Reshaping a minibinder against a DUF4286 family protein

The target is a DUF4286 family protein from Bacteroidota, or possibly one domain of it: MILYNVTVSIDYDVHTNWLKWMKEVHVPNVLATGLFIENKIAKIHAEEEGGVSYSIQYLLKSWEDYHNYKKKFSLELQKEYHAAYGNKSVAFRTVLEILHHATT

The starting binder has 94 residues: DKPINIRVRVKKGELSPEKRKEIEEKLEELAKLNIEKMSDEELEELIEEIAQLMAEAQRALGGDEVEVEGANLKQAERLIRFMLRYLRRLLKNQ

In silico complex, binder last:
Amino acid sequence: MILYNVTVSIDYDVHTNWLKWMKEVHVPNVLATGLFIENKIAKIHAEEEGGVSYSIQYLLKSWEDYHNYKKKFSLELQKEYHAAYGNKSVAFRTVLEILHHATT
Amino acid sequence: DKPINIRVRVKKGELSPEKRKEIEEKLEELAKLNIEKMSDEELEELIEEIAQLMAEAQRALGGDEVEVEGANLKQAERLIRFMLRYLRRLLKNQ
Repeated sequence: MILYNVTVSIDYDVHTNWLKWMKEVHVPNVLATGLFIENKIAKIHAEEEGGVSYSIQYLLKSWEDYHNYKKKFSLELQKEYHAAYGNKSVAFRTVLEILHHATT
Repeated sequence: DKPINIRVRVKKGELSPEKRKEIEEKLEELAKLNIEKMSDEELEELIEEIAQLMAEAQRALGGDEVEVEGANLKQAERLIRFMLRYLRRLLKNQ
């Protein structure tokens, strides 16, 4: 399984509105591609001036699904994000292969 | 504003103690830079260098790619500081 992670620092004066927009608009549009099986948004508790940090996690079944996302959809969805909050946040993206998952 | 489009991929493998120390030393060097006086090209090169270090540091977690897209150069200083903080935390928690 593949974890597509977006790490964001969003301006603190808009972070509540950003989180609402993420949950109600952007994440639904990403999931509507049909390539992702789940999303999680986690707050990163760190000392930070002027911003609030989050991890936006998207889970895919395979590298093929990730490559299809990058080929077909990612530019459009990144443009959506940039138009809404690009000037009020900084972000970087990491892609990870999940090697072990255990539950209790 | 000009978007930043940087993708870095590294060879799979483990993070050796020697490579970790090398990354830590480079991180300390980069943290001392006066990025406020850098040109756009110097800022892009610095972001790519930091992305390279992050990708190398993440190999122990199964990751081999870091992508920076959609950010603009007016935010480059904030992005650099954010990435350096992330890299520092990544190294400390391993």

The site centres on a target strand that includes Val90, Phe92, Arg93 and Val95. The binder's second strand pairs with it, while its third helix covers the target's Val90 and Phe92 and reaches Ser9 and Asp11 on a neighbouring strand. Every structure here, and every verdict on whether a change helps, hurts or leaves binding alone, is computed rather than measured.

Each round alters the running best, initially the starting binder, and changes carry forward only when the design ranks higher. The residues being changed always belong to the binder, and the partners they touch belong to the target.

What comes of changing glutamine 75 to methionine and arginine 78 to phenylalanine? Both sit in the third helix, where Gln75 hydrogen bonds to the target's backbone at Gly86, Asn87 and Ser89, and Arg78 bonds to Ser9 and forms a salt bridge with Asp11. The design ranks far lower. It cannot be placed reliably on the target, plausibly because hydrophobic side chains cannot replace those polar links.

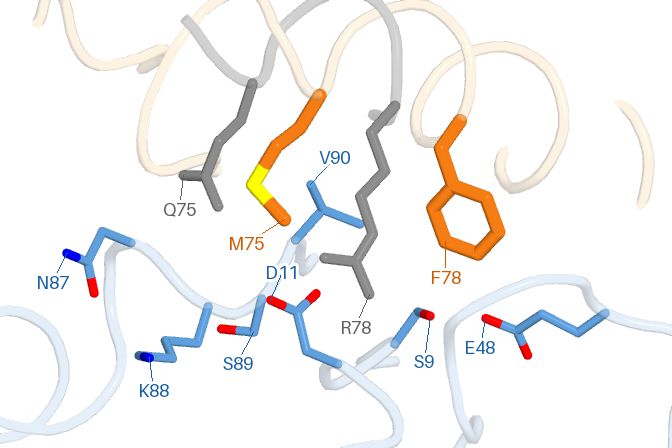
Arginine 78 to phenylalanine and glutamine 75 to methionine, with old side chains gray, new ones orange, and target residues such as Ser9, Asp11 and Asn87 blue. Only one of the repeated predictions is pictured each time, with dashes for its possible hydrogen bonds; the text follows the consensus of the predictions, so the two can differ.

How about glutamate 67 to aspartate, glutamate 69 to tyrosine, glutamine 75 to lysine and phenylalanine 82 to leucine? Both glutamates, on the second strand, pair with the target's Lys70. In the third helix, Gln75 bonds to target backbone and Phe82 covers Thr7, Val8, Ser9, Val90 and Phe92. The set is predicted to be tolerated. Asp67 and Leu82 keep their predecessors' partners, Tyr69 finds His82, and Lys75 reaches Asp11, so gains may offset losses.

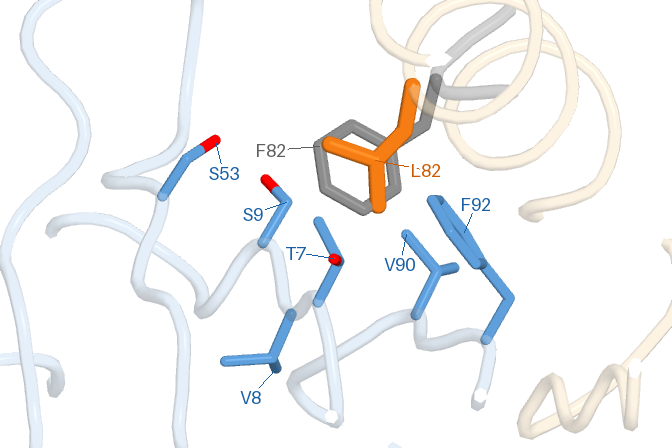
Phenylalanine 82 to leucine beside the target's Thr7, Val90 and Phe92.

What do aspartate 1 to asparagine and glycine 62 to leucine do? These loop residues only graze the target, Asp1 at Asn87 and Gly62 at Leu96 and Glu97. The modelled interaction gets weaker. Asn1 has no lasting partner and Leu62 rests against Leu99, which does not explain the drop. The loop may need glycine's flexibility.

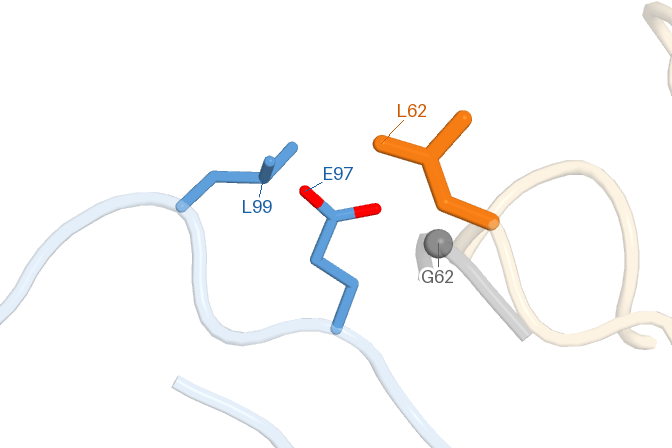
Glycine 62 to leucine near the target's Glu97 and Leu99.

Where do aspartate 64 to glutamate and alanine 71 to valine lead? On the second strand, Asp64 brushes the target's Val95 and Ala71 has no regular partner. This design ranks higher and becomes the running best. Glu64 lies against Trp63, and both it and the binder's Glu65 form backbone hydrogen bonds with Val95, while Val71 just reaches Ala91. Longer strand pairing probably outweighs having Glu64 near the negative Glu97, though neither change is tested alone.

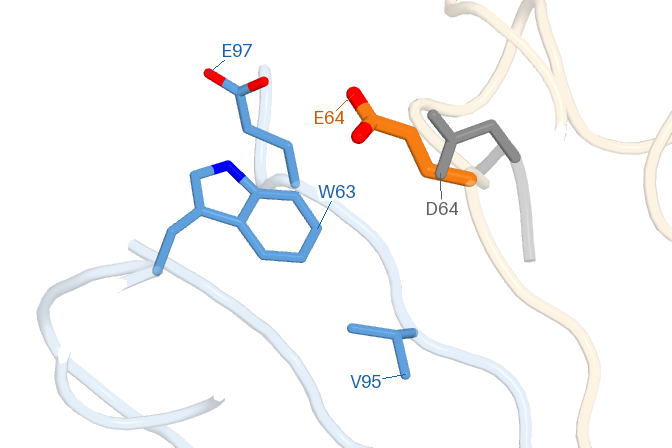
Aspartate 64 to glutamate with the target's Trp63, Val95 and Glu97.

What if the next round changes glycine 63 to tyrosine and phenylalanine 82 to leucine? Gly63 skims the target's Val95 and Leu96 from a loop, and Phe82 now touches Ser53 as well as its original patch. The result is a poorer predicted binder. Tyr63 meets Thr94 and Leu96, but the binder's Gln58 loses Thr94 and Leu82 misses Ser53. The tyrosine may displace a neighbour, or the leucine may fill its space less fully.

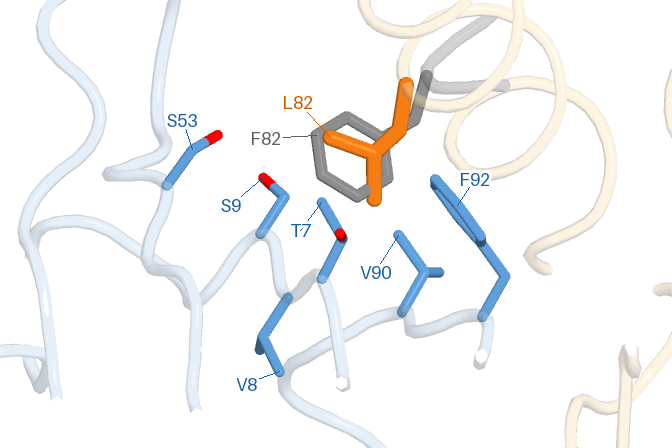
Phenylalanine 82 to leucine among the target's Ser53, Val90 and Phe92.

How does the binder take glycine 62 to phenylalanine with glutamate 69 to lysine? Gly62 now shares a backbone hydrogen bond with the target's Glu97, and Glu69 engages Lys70 and Gln78. The pair is predicted to be very damaging. Phe62 and Lys69 merely lean on Glu97 and Gln78, respectively, and the binder's Lys12 loses its salt bridge to Glu97. A disturbed loop and a positive charge near the target's Lys70 could both contribute.

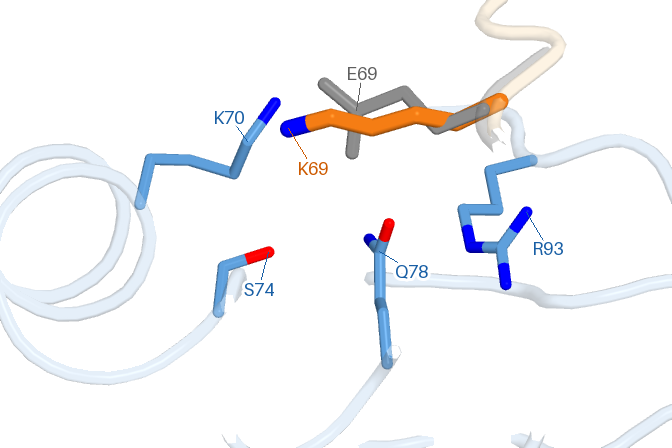
Glutamate 69 to lysine near the target's Lys70, Gln78 and Arg93.

What about lysine 12 to tyrosine and glycine 63 to aspartate? Both are in loops, with Lys12 paired to the target's Glu97 and Gly63 lightly touching Val95 and Leu96. Together they are expected to hurt. Tyr12 settles on Leu99, Asp63 sits near Glu97, and the binder's Gly62 loses its backbone bond. Repulsion between the two acids may push the loop out of place.

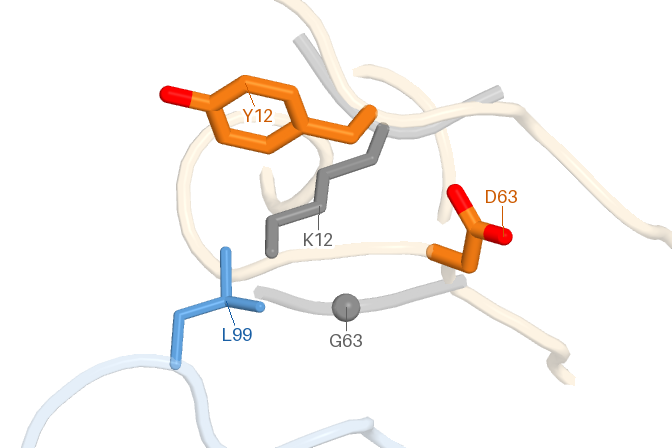
Glycine 63 to aspartate and lysine 12 to tyrosine near the target's Leu99, with the old binder laid onto the new pose.

How do lysine 12 to arginine and glutamate 69 to aspartate fare? Lys12 pairs with the target's Glu97, and Glu69 engages Lys70 and Gln78. The ranking hardly moves. Arg12 preserves its bridge, while Asp69 keeps Gln78 and trades Lys70 for Arg93, apparently an even exchange.

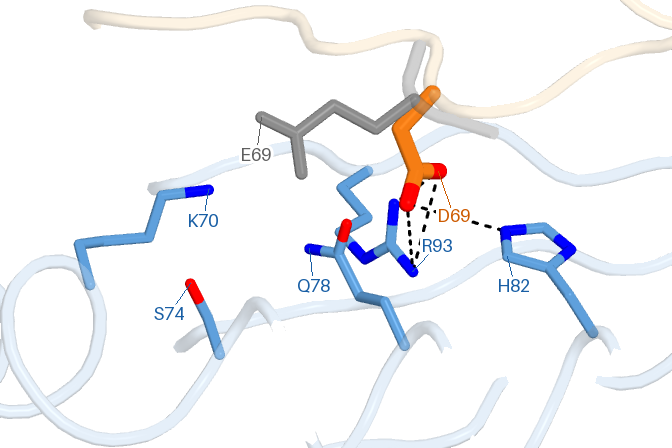
Glutamate 69 to aspartate with the target's Lys70, Gln78 and Arg93.

And glutamate 69 to alanine, on its own? The glutamate makes a salt bridge to the target's Lys70 and a hydrogen bond to Gln78. The modelled interaction gets stronger, so Ala69 joins the running best. It still touches Gln78, its backbone bonds to Arg93, and the binder's Glu67 takes over the hydrogen bond to Gln78. A small side chain may let the strand settle without the cost of stripping water from a charge.

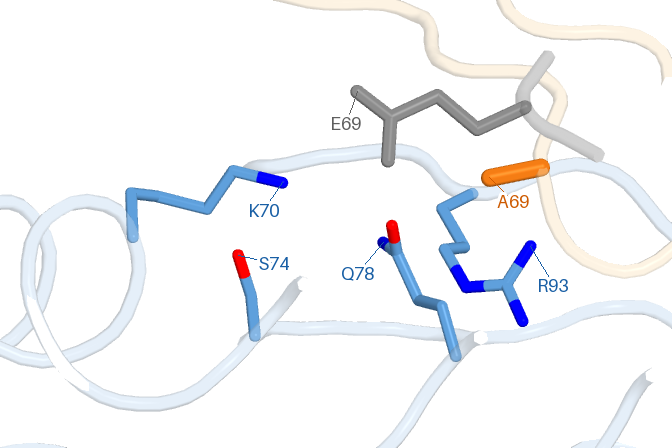
Glutamate 69 to alanine beside the target's Lys70, Gln78 and Arg93.

What follows from glutamine 75 to arginine and leucine 79 to isoleucine? Both helix residues touch the target's Val90, and Gln75 also bonds to the backbone of Asn87. This is a much poorer predicted binder. Arg75 turns to Asp11, Ile79 touches Val90 and Ala91, and the binder's Ala69 loses Gln78. Lysine at 75 reached Asp11 in a tolerated set, so the trouble may be arginine's bulk or isoleucine's branching close to the helix backbone.

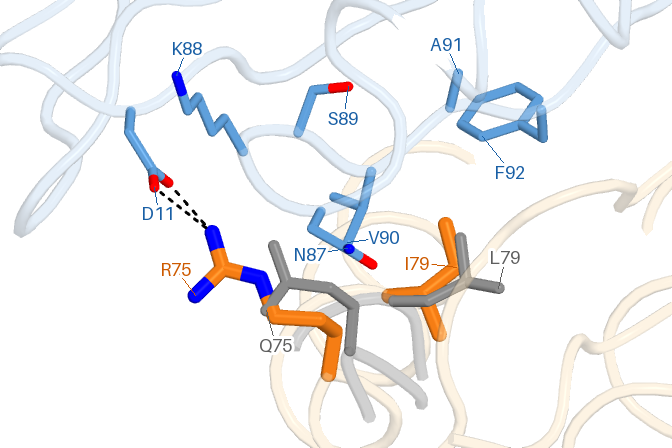
Glutamine 75 to arginine and leucine 79 to isoleucine near the target's Asp11, Val90 and Ala91.

What does asparagine 72 to glutamate bring? From the loop before the third helix, Asn72 hydrogen bonds to the target's Gly86 and Asn87. Predicted binding stays about level, and the change is set aside. Glu72 bonds to His82 instead, seemingly swapping one polar attachment for another of similar worth.

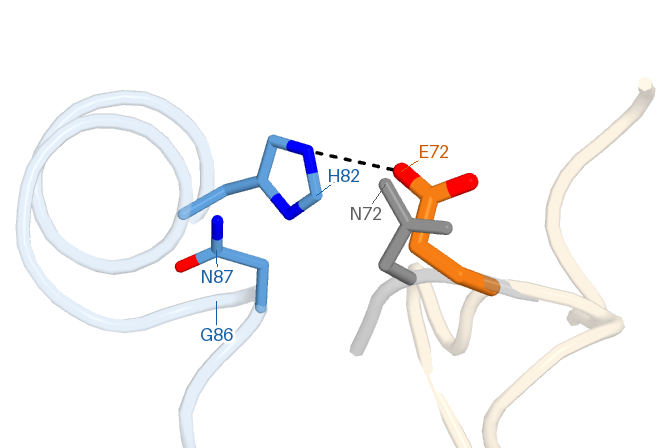
Asparagine 72 to glutamate with the target's His82, Gly86 and Asn87.

What if asparagine 72 to glutamate comes with glutamine 58 to methionine, alanine 60 to serine and leucine 61 to methionine? Asn72 holds Gly86 and Asn87 as before. Gln58, in the second helix, touches the target's Thr94, while in the following loop Ala60 grazes Leu99 and Leu61 grazes Leu96 and Glu97. The combination is predicted to be advantageous, and all four changes carry forward. Met58 spans Thr94 and Leu96, whereas the other three make only faint contact. Added hydrophobic packing at 58 is a reasonable explanation, but no variant isolates it.

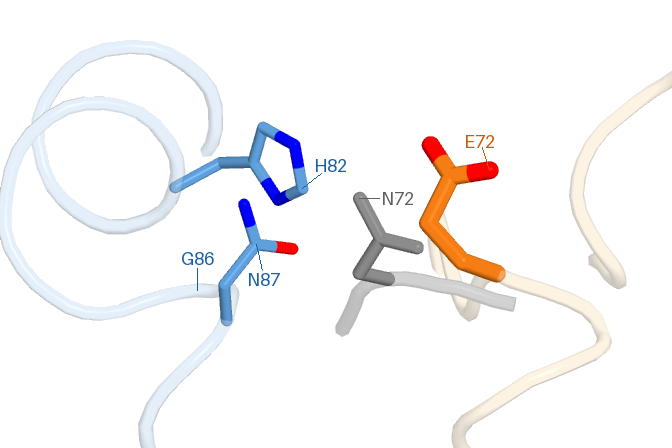
Asparagine 72 to glutamate, shown near the target's His82, Gly86 and Asn87.

How does glutamine 75 to tyrosine play out? Gln75 now bonds to the target's backbone at Gly86 and Ser89 and rests on Val90. The design ranks lower. Tyr75 bonds to and lies against Asn87 instead, suggesting that the rigid ring cannot fit where glutamine does.

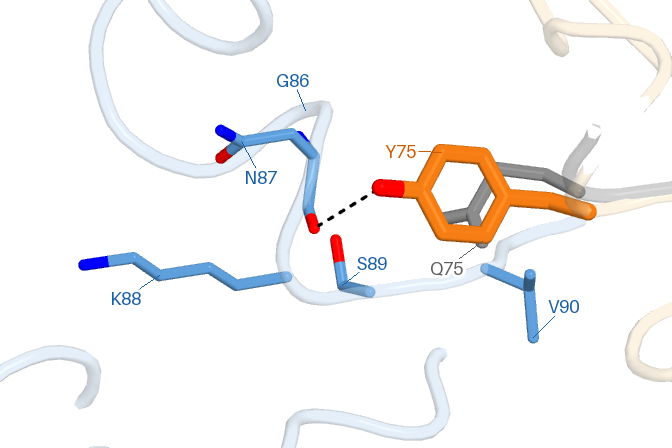
Glutamine 75 to tyrosine beside the target's Gly86, Asn87 and Ser89.

What is the effect of glycine 62 to asparagine, glutamate 64 to valine, lysine 74 to histidine and arginine 78 to valine? Gly62 bonds to the target's Glu97, Glu64 contacts Trp63 and Val95, Lys74 brushes Asn87, and Arg78 grips Ser9 and Asp11. The set is expected to hurt. The first three positions keep those contacts, but Val78 reaches only Val90. Losing arginine's polar network is the likeliest cause, though the other changes may share in it.

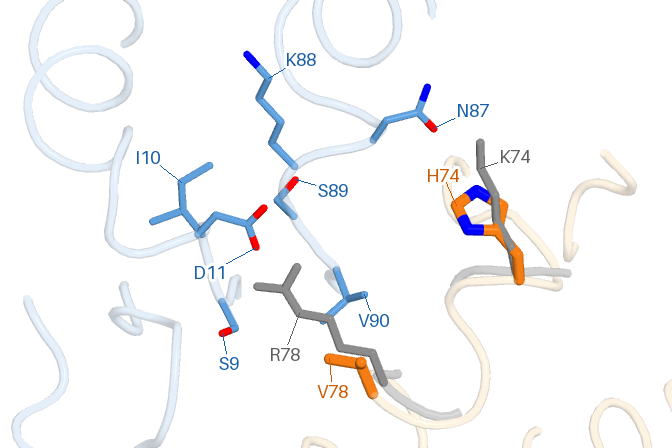
Arginine 78 to valine and lysine 74 to histidine near the target's Ser9, Asp11, Asn87 and Val90.

What of glutamine 75 to asparagine? This shortens by one carbon the side chain that meets the target's Gly86, Ser89 and Val90. The design ranks about the same. Asn75 makes only glancing contacts, while the binder's Glu72 settles against His82, so glutamine's hydrogen bonds appear dispensable here.

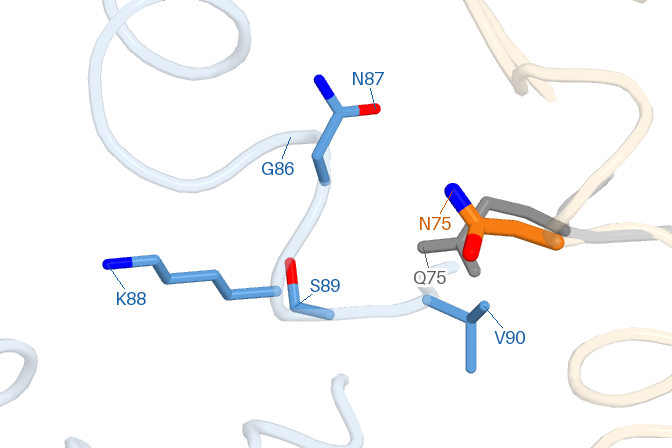
Glutamine 75 to asparagine with the target's Gly86, Asn87 and Val90.

Where do aspartate 1 to asparagine and lysine 12 to valine leave things? Asp1 has no stable partner at this stage, and Lys12 pairs with the target's Glu97. The modelled interaction is essentially unchanged. Neither new residue holds on to the target, which suggests that this salt bridge adds little, as is common for charges exposed to water.

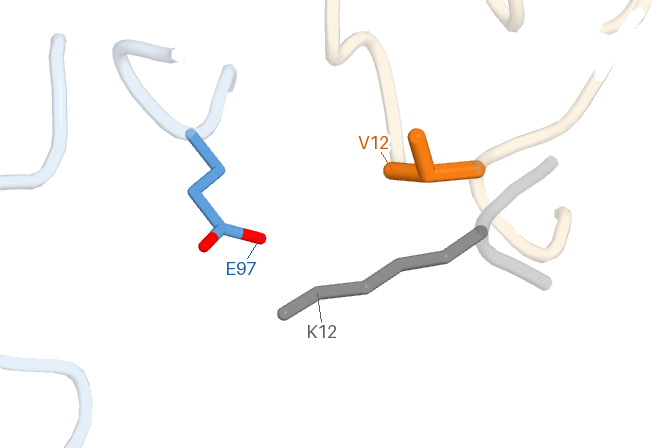
Lysine 12 to valine and the target's Glu97.

What happens with methionine 54 to isoleucine, methionine 61 to glycine, valine 66 to leucine and arginine 85 to glutamate? The helix residues Met54 and Arg85 touch the target's Phe92 and Glu48, respectively. Met61 skims the area around Leu96, and Val66, on the second strand, skims Arg93 and Thr94. The set is predicted to be neutral. Ile54 and Glu85 lose contact and Gly61 stays marginal, but Leu66 covers Phe92 and Thr94, perhaps making up the difference.

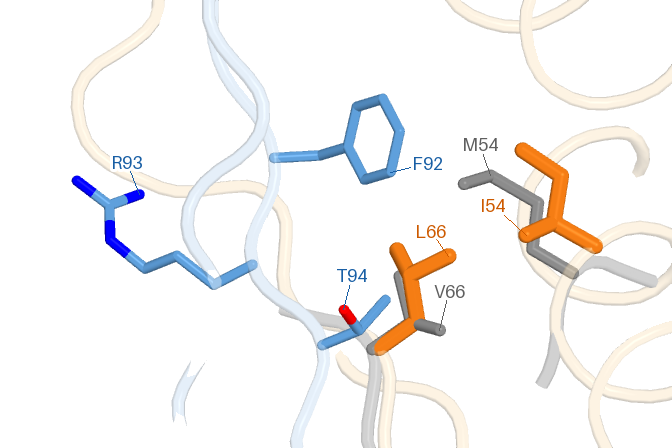
Valine 66 to leucine and methionine 54 to isoleucine by the target's Phe92, Arg93 and Thr94.

How do glycine 62 to tyrosine and leucine 79 to lysine turn out? Gly62 bonds to the backbone of the target's Glu97, and Leu79 sits on Val90. The design ranks far lower, with no trustworthy model of how it docks. Burying a charge against valine is probably costly, and the tyrosine may also strain the loop.

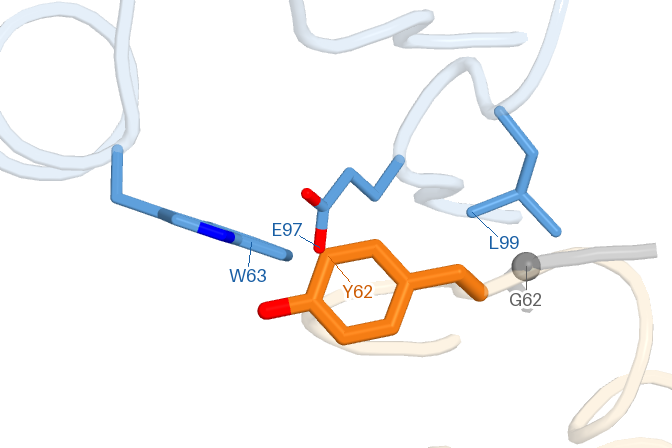
Glycine 62 to tyrosine near the target's Trp63, Glu97 and Leu99, with the variant laid onto the earlier design's pose.

The best design overall comes from the twelfth round: DKPINIRVRVKKGELSPEKRKEIEEKLEELAKLNIEKMSDEELEELIEEIAQLMAEAMRSMGGEEVEVAGVELKQAERLIRFMLRYLRRLLKNQ

It carries Met58, Ser60, Met61, Glu64, Ala69, Val71 and Glu72, ranks far higher than the start, and has a confidently predicted interface.

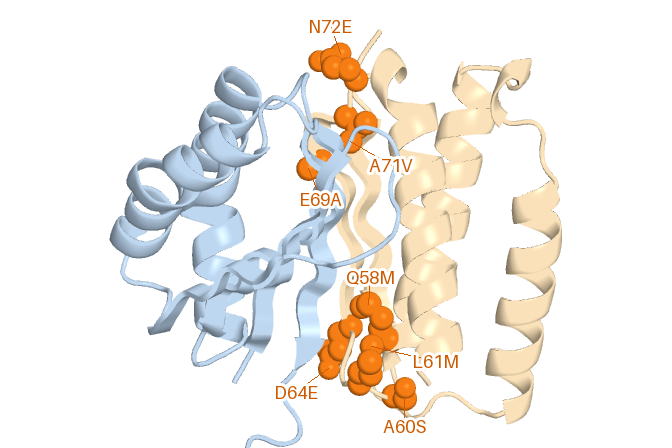
The whole final complex, with the target pale blue, the binder pale orange, and side chains that differ from the start as orange spheres.

So what does this target want? The predictions favor a binder strand that pairs with the target's backbone at Arg93 and Val95, through binder positions 64, 65 and 67, with Gly62 extending the pairing to Glu97. Along that strand they favor a side chain at 64 that reaches the target's Trp63, an acid at 67 for Lys70, and a small alanine at 69.

They also favor hydrophobic cover. The binder's Leu79, Phe82, Met83, Tyr86 and Met54 shield the target's Val90 and Phe92, and its Met58 extends that cover to Thr94 and Leu96. At the edge, the binder's Arg78 supplies hydrogen bonds and positive charge for Ser9 and Asp11, and either glutamine or asparagine suits position 75.

The predictions argue against tyrosine at binder position 75. Less certainly, since these changes came with others, they argue against replacing Gly62 or Gly63, making 78 hydrophobic, putting lysine at 69 or 79, and combining Arg75 with Ile79.